# Designing a minibinder against RuvA

The binder covers a patch of β-strands and connecting loops on the Holliday junction branch migration complex subunit RuvA from Chloroflexota. Aliphatic side chains make up much of this surface, with a glycine-rich turn on one side and a charged turn on the other.

Target sequence: MIAFVRGTIESRDVGGVVIAVGGVGLRVSVPSSTLARLGGLGAEATLHTHLYVREDALALYGFARDEERRAFETLLTVTGVGPRGALGLLSALSVEQLGEAISRGNADLLTVVPGIGKRIASRIVLDLKGKLGPKVAVGGPSAMSGTGDGEVMDALTQVFGYTPQQAAEAVAALGPDAPTSTEERIRVALRHFATR

Starting binder, 77 residues: DRRYPDGRYRLVGTIRFRLPVPDTPERKRNGRAIIQLFAAEIRRQTGHRVVVFIDDSDPDHLDVEMHVLRPLTAAEQ

On the target, the aliphatic residues include Ile2, Val24, Leu26, Leu51, Val53, Leu58 and Leu60. Gly22 and Gly23 lie in the first turn, and Arg54, Glu55 and Asp56 lie in or beside the second. The binder faces them with its first strand, its first helix and nearby loops.

All structures and binding outcomes here are computed, and none has been checked by experiment. Each variant is compared with the parent sequence, meaning the best design up to that point. Substitutions are always in the binder.

## 1. Pro20Ile/Gly31Asp

If the parent sequence acquires Pro20Ile/Gly31Asp, which way does binding move?

Prediction: Downward, most likely.

In the parent, binder Pro20 rests against target Gly25 and shares a backbone hydrogen bond with it, while Gly31 in the binder's helix just grazes target Val24. The variant cannot be placed reliably on the target. Aspartate may bring unwelcome bulk and charge near a hydrophobic side chain, but the effects of the two substitutions cannot be separated. Neither is kept.

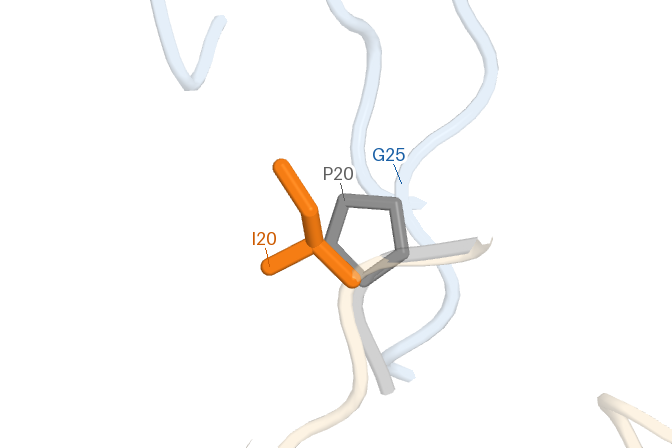
Pro20Ile near target Gly25, with the variant laid onto the parent's pose, the old side chain in gray, the new one in orange and the target in blue. Each close-up shows one of several predicted models, with close polar atoms joined by dashes; a bond that most other predictions lack is treated as absent in the text.

## 2. Asn30Ser

What is the binding verdict on Asn30Ser?

Prediction: Unfavorable, with weaker binding expected.

Binder Asn30 reaches from the helix to hydrogen-bond with the backbone of target Gly22. With serine, no dependable bound arrangement emerges. Serine is also polar, but it is shorter and probably cannot span the same gap. Asn30 stays.

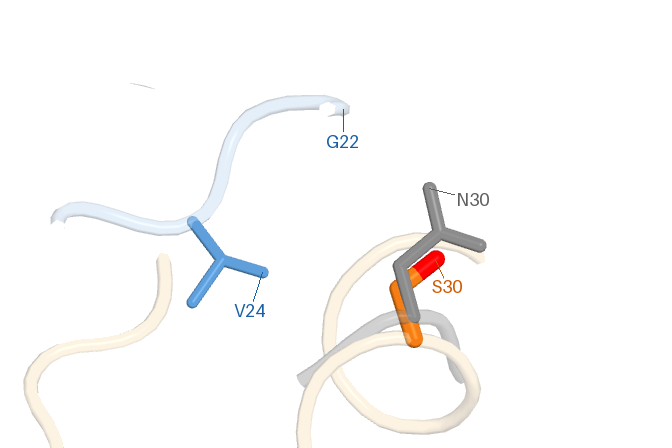
Asn30Ser beside target Gly22 and Val24.

## 3. Gly13Asn

Does Gly13Asn weaken or strengthen the association with the target?

Prediction: It strengthens the modelled association.

Gly13, in the binder's first strand, has only marginal contact with target Glu55. Asparagine lies against that residue and hydrogen-bonds to the backbone of target Arg54 and Asp56. A neutral amide suits the exposed peptide groups of a turn, which plausibly explains the gain. This variant becomes the parent sequence.

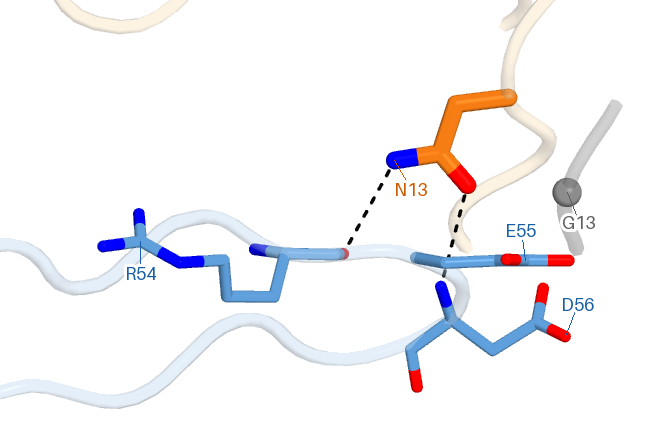
Gly13Asn with target Arg54, Glu55 and Asp56.

## 4. Phe38Val

Is Phe38Val worth making?

Prediction: Probably not, as binding is predicted to fall sharply.

Binder Phe38 projects from the helix into the cluster of target Ile2, Leu51 and Leu58. The valine variant has no convincing docked position. Valine is hydrophobic too, but it lacks the reach and area of the ring, so it likely leaves a hollow in the middle of the interface. Phe38 is retained.

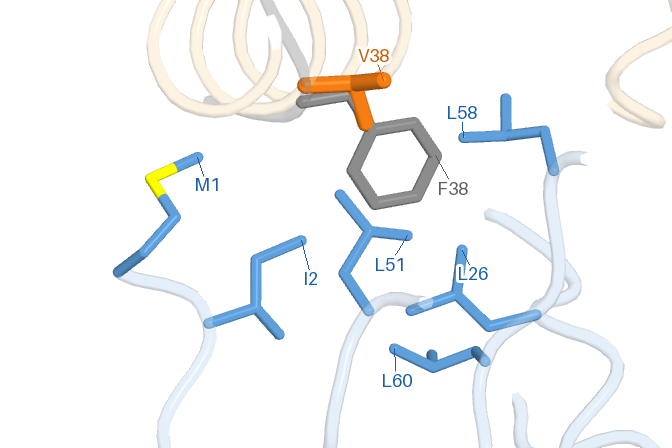
Phe38Val among target Met1, Ile2, Leu26, Leu51, Leu58 and Leu60.

## 5. Arg27Ala

Would leaving Arg27Ala out of a panel mean missing a better binder?

Prediction: Yes, it is expected to bind better.

Binder Arg27 lies against target Gly23, whereas alanine only brushes target Gly22 and Val24. Elsewhere, binder Asn13 loses its hydrogen bond to the backbone of target Arg54. These contacts do not explain the improvement. Alanine may help by favoring the helix, or by removing a long, flexible, charged side chain from beside the turn. Ala27 is carried forward.

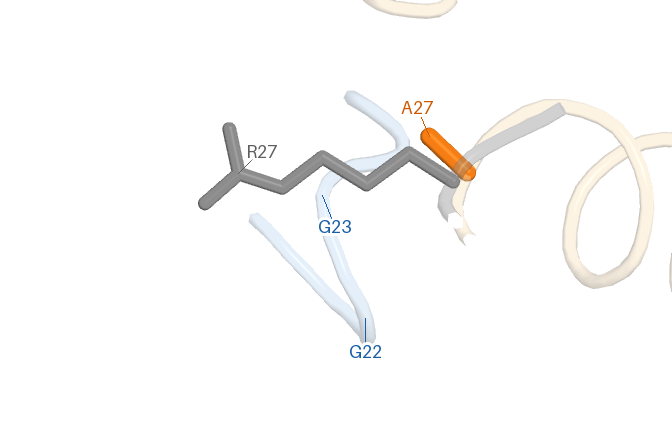
Arg27Ala next to target Gly22 and Gly23.

## 6. Leu37Val

Is Leu37Val a good or a bad idea for binding?

Prediction: A bad idea, as computed binding drops.

Both side chains touch target Ile2. In the variant, binder Asn13 and Glu41 gain hydrogen bonds to the backbone of target Arg54 and Met1, respectively. However, binder Ile15 loses contact with target Ala57, and binder Phe38 with target Leu58. The lost packing may outweigh the polar gains, and β-branched valine is generally less comfortable in a helix than leucine. The parent keeps Leu37.

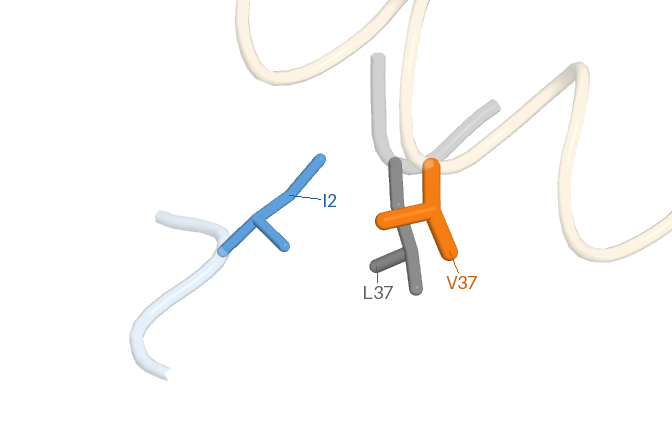
Leu37Val beside target Ile2.

## 7. Pro22Asp

Suppose the parent sequence takes on Pro22Asp. In which direction does binding go?

Prediction: Upward, most likely.

Pro22, in the loop between the binder's strand and helix, sits against target Gly23. Aspartate keeps that contact and adds a hydrogen bond between the two backbones. Proline has no amide hydrogen and restricts the chain, so replacing it may free the loop to pair with the target.

Farther away, binder Val12 meets target Glu55, and binder Asn13 bonds to the Glu55 backbone and touches target Asp56. Binder Ile15 loses contact with target Ala57, and binder Gln45 loses its bond to the backbone of target Leu51. Asp22 joins the parent sequence.

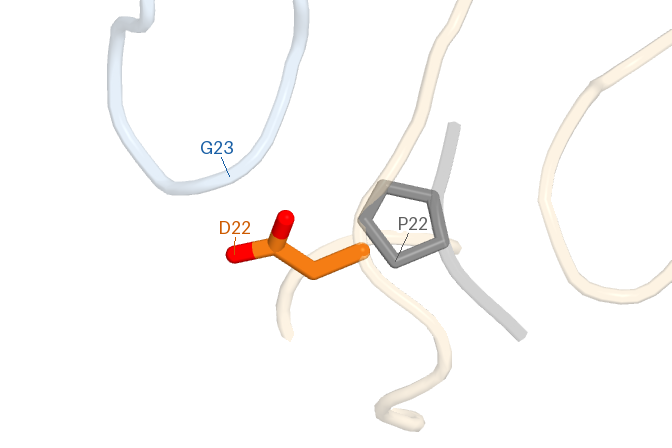
Pro22Asp beside target Gly23.

## 8. Asp22Asn

What is the verdict on binding for Asp22Asn?

Prediction: Indifferent, with no real change expected.

Asparagine preserves both the packing and the backbone hydrogen bond with target Gly23, although binder His48 slips away from target Glu55. The negative charge therefore looks dispensable, which supports the idea that the benefit of replacing proline comes through the backbone. Asp22 remains.

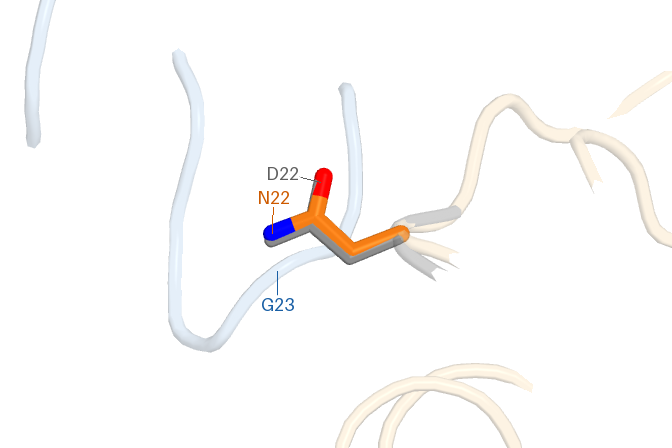
Asp22Asn with target Gly23.

## 9. Val21Lys

Does Val21Lys loosen or tighten the binder's hold on the target?

Prediction: It greatly loosens the modelled hold.

Val21 in the binder's loop makes hydrophobic contact with target Val24, as do binder Leu19 and Ile34. With lysine, the binder finds no reliable position on the target. A likely reason is the cost of pushing a charged group into this nonpolar cluster while removing a compact side chain that fits it. Val21 stays.

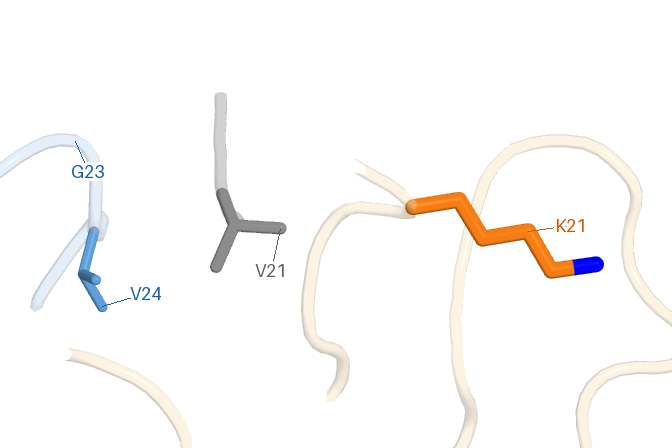
Val21Lys laid onto the parent's pose, near target Gly23 and Val24.

## 10. Ile42Val

Is Ile42Val a worthwhile substitution?

Prediction: Probably yes, since a gain in binding is predicted.

Isoleucine and valine at this helix position both contact target Val53 and Leu58. With the smaller residue, binder Phe38 reaches target Leu60, and binder Ile15 gains target Asp56 and Ala57. In exchange, binder Val12, Asn13 and Ile34 lose their packing against target Glu55, Asp56 and Leu26, respectively. Trimming one carbon may let the neighboring hydrophobic side chains settle more snugly. Val42 is carried forward.

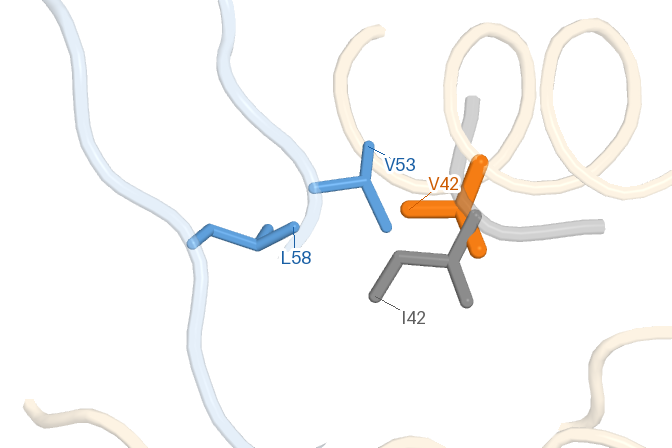
Ile42Val against target Val53 and Leu58.

## 11. Leu19Met

If Leu19Met were omitted from a panel, would a better binder be missed?

Prediction: No, it is expected to bind about the same.

Methionine takes over leucine's contact with target Val24. Other contacts shift in both directions. For example, binder Thr46 gains target Glu55, binder Phe38 loses target Leu60, and binder Glu41 trades its hydrogen bond with target Met1 for packing. Either hydrophobic side chain appears adequate to cover target Val24. The parent keeps Leu19.

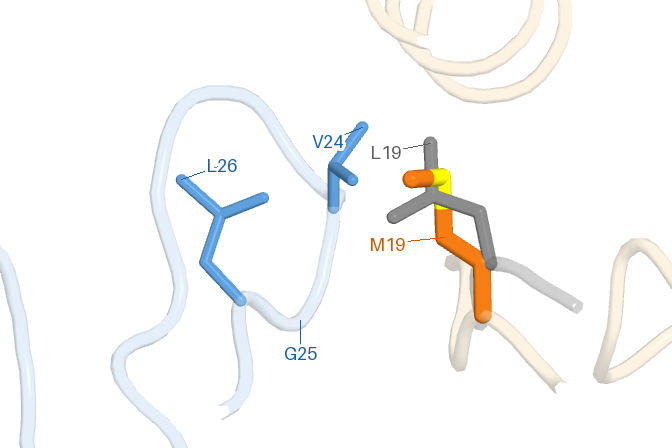
Leu19Met alongside target Val24, Gly25 and Leu26.

## 12. Pro20Met

For binding, is Pro20Met a good idea or a bad one?

Prediction: Neither, as computed binding holds steady.

Methionine makes the same backbone hydrogen bond with target Gly25 as proline, so the ring seems unnecessary. This casts some suspicion on Gly31Asp in the first variant, although isoleucine differs in shape from methionine and the parent has since changed. Pro20 remains.

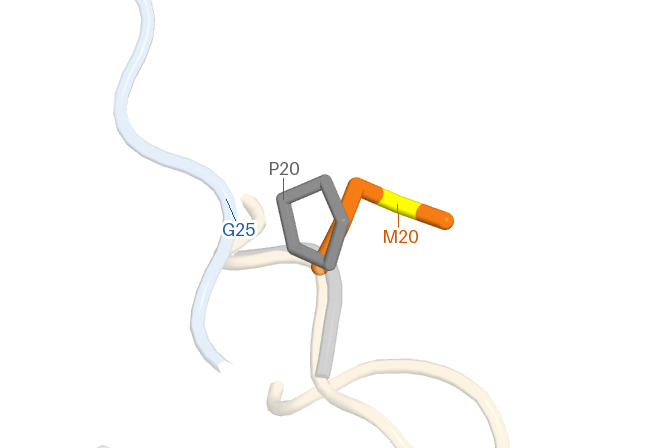
Pro20Met beside target Gly25.

## 13. Asn13Gly/Val68Leu

If the parent sequence receives Asn13Gly/Val68Leu, which way does binding shift?

Prediction: Most likely upward.

In this parent, binder Asn13 still rests on target Glu55 but no longer makes its earlier hydrogen bonds. Glycine leaves only a glancing contact there. In the binder's third strand, Val68 has no consistent contact with the target, and leucine just reaches Glu55. Meanwhile, binder Thr14 gains a backbone-to-backbone hydrogen bond with target Glu55, and binder Val42 and Met66 lose contact with target Leu58.

Glycine's flexibility might allow the new backbone pairing, or leucine might adjust how the binder's strands sit. Neither can be credited alone, particularly as asparagine outperforms glycine in the starting background. Both substitutions enter the parent sequence.

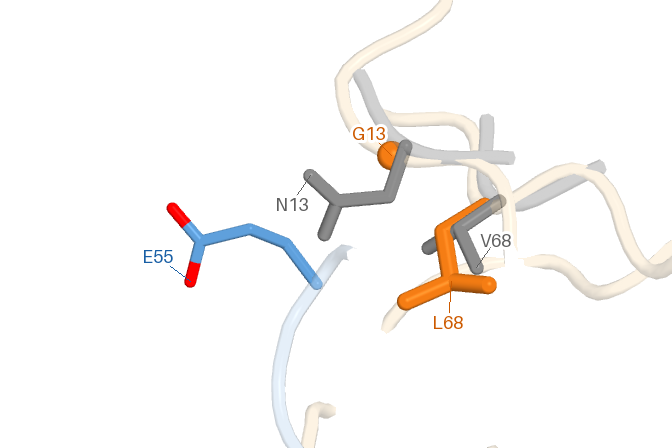
Asn13Gly/Val68Leu near target Glu55.

## 14. Thr14Val

How is Thr14Val judged for binding?

Prediction: Indifferent, with essentially no modelled change.

Valine resembles threonine in shape but has no hydroxyl, and it keeps the backbone hydrogen bond with target Glu55. Elsewhere, binder Glu41 touches target Met1 instead of hydrogen-bonding to it. The hydroxyl seems to contribute little. Thr14 stays.

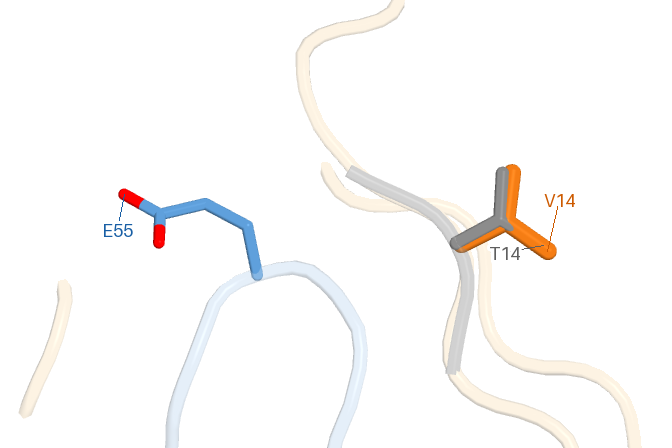
Thr14Val beside target Glu55.

## 15. Thr14Lys

Does Thr14Lys weaken or strengthen the association?

Prediction: It is expected to do neither.

The backbone hydrogen bond with target Glu55 persists, and binder Pro20 gains packing against target Gly25. Lysine could in principle pair with the glutamate, but no salt bridge appears. Threonine, valine and lysine all fare alike, suggesting that this position works through its main chain. Thr14 is retained.

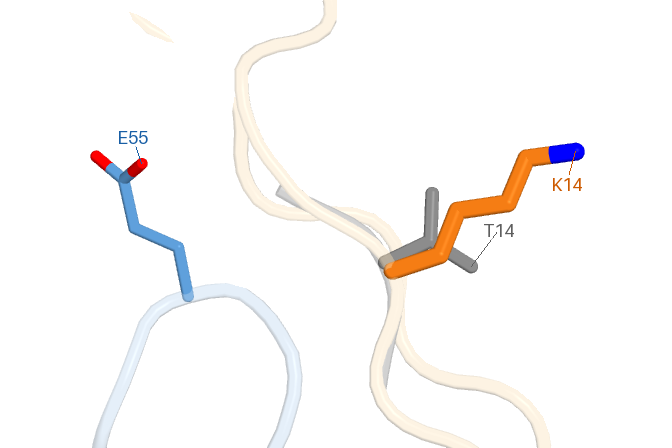
Thr14Lys with target Glu55.

## The resulting design

The best design overall is variant 13, whose predicted binding is far better than that of the start and whose interface is modelled with confidence. It carries Pro22Asp/Arg27Ala/Ile42Val/Val68Leu, with position 13 back at glycine.

Final sequence: DRRYPDGRYRLVGTIRFRLPVDDTPEAKRNGRAIIQLFAAEVRRQTGHRVVVFIDDSDPDHLDVEMHLLRPLTAAEQ

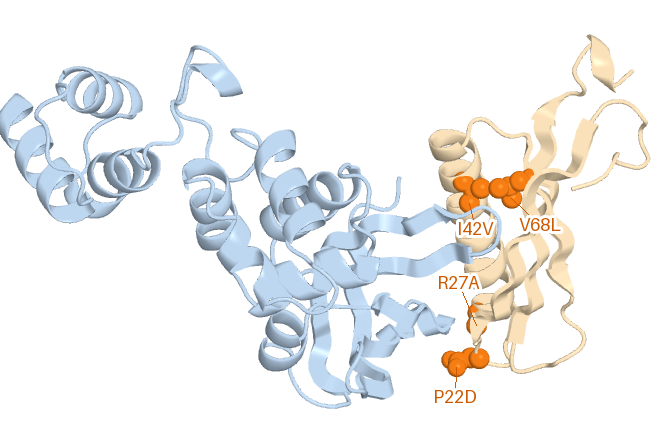
The whole final complex, with the target in pale blue, the binder in pale orange and the side chains that differ from the start as orange spheres.

## What this target wants from a binder

The predictions favor a closely fitted hydrophobic center. The large ring of binder Phe38 spans target Ile2, Leu51, Leu58 and Leu60, with binder Ile15 and Phe17 also covering Leu58. Size preferences are local: valine is favored over isoleucine at binder position 42, but leucine over valine at 37. A second nonpolar group, binder Leu19, Val21 and Ile34, surrounds target Val24, and methionine serves about equally well at 19.

Around this center, the predictions favor hydrogen bonds to the target's backbone. Binder positions 14, 20 and 22 use their own main chain to pair with target Glu55, Gly25 and Gly23, respectively, and each accepts more than one side chain. Polar binder residues Asn30, Glu41 and Gln45 bond to the backbone of target Gly22, Met1 and Leu51. Alanine is preferred to arginine at binder position 27, and Gly13 and Leu68 are favored as a pair.

The largest predicted losses come from shrinking binder Phe38 to valine and placing lysine at 21. The predictions also argue against shortening Asn30 to serine, keeping proline at 22, and combining Ile20 with Asp31.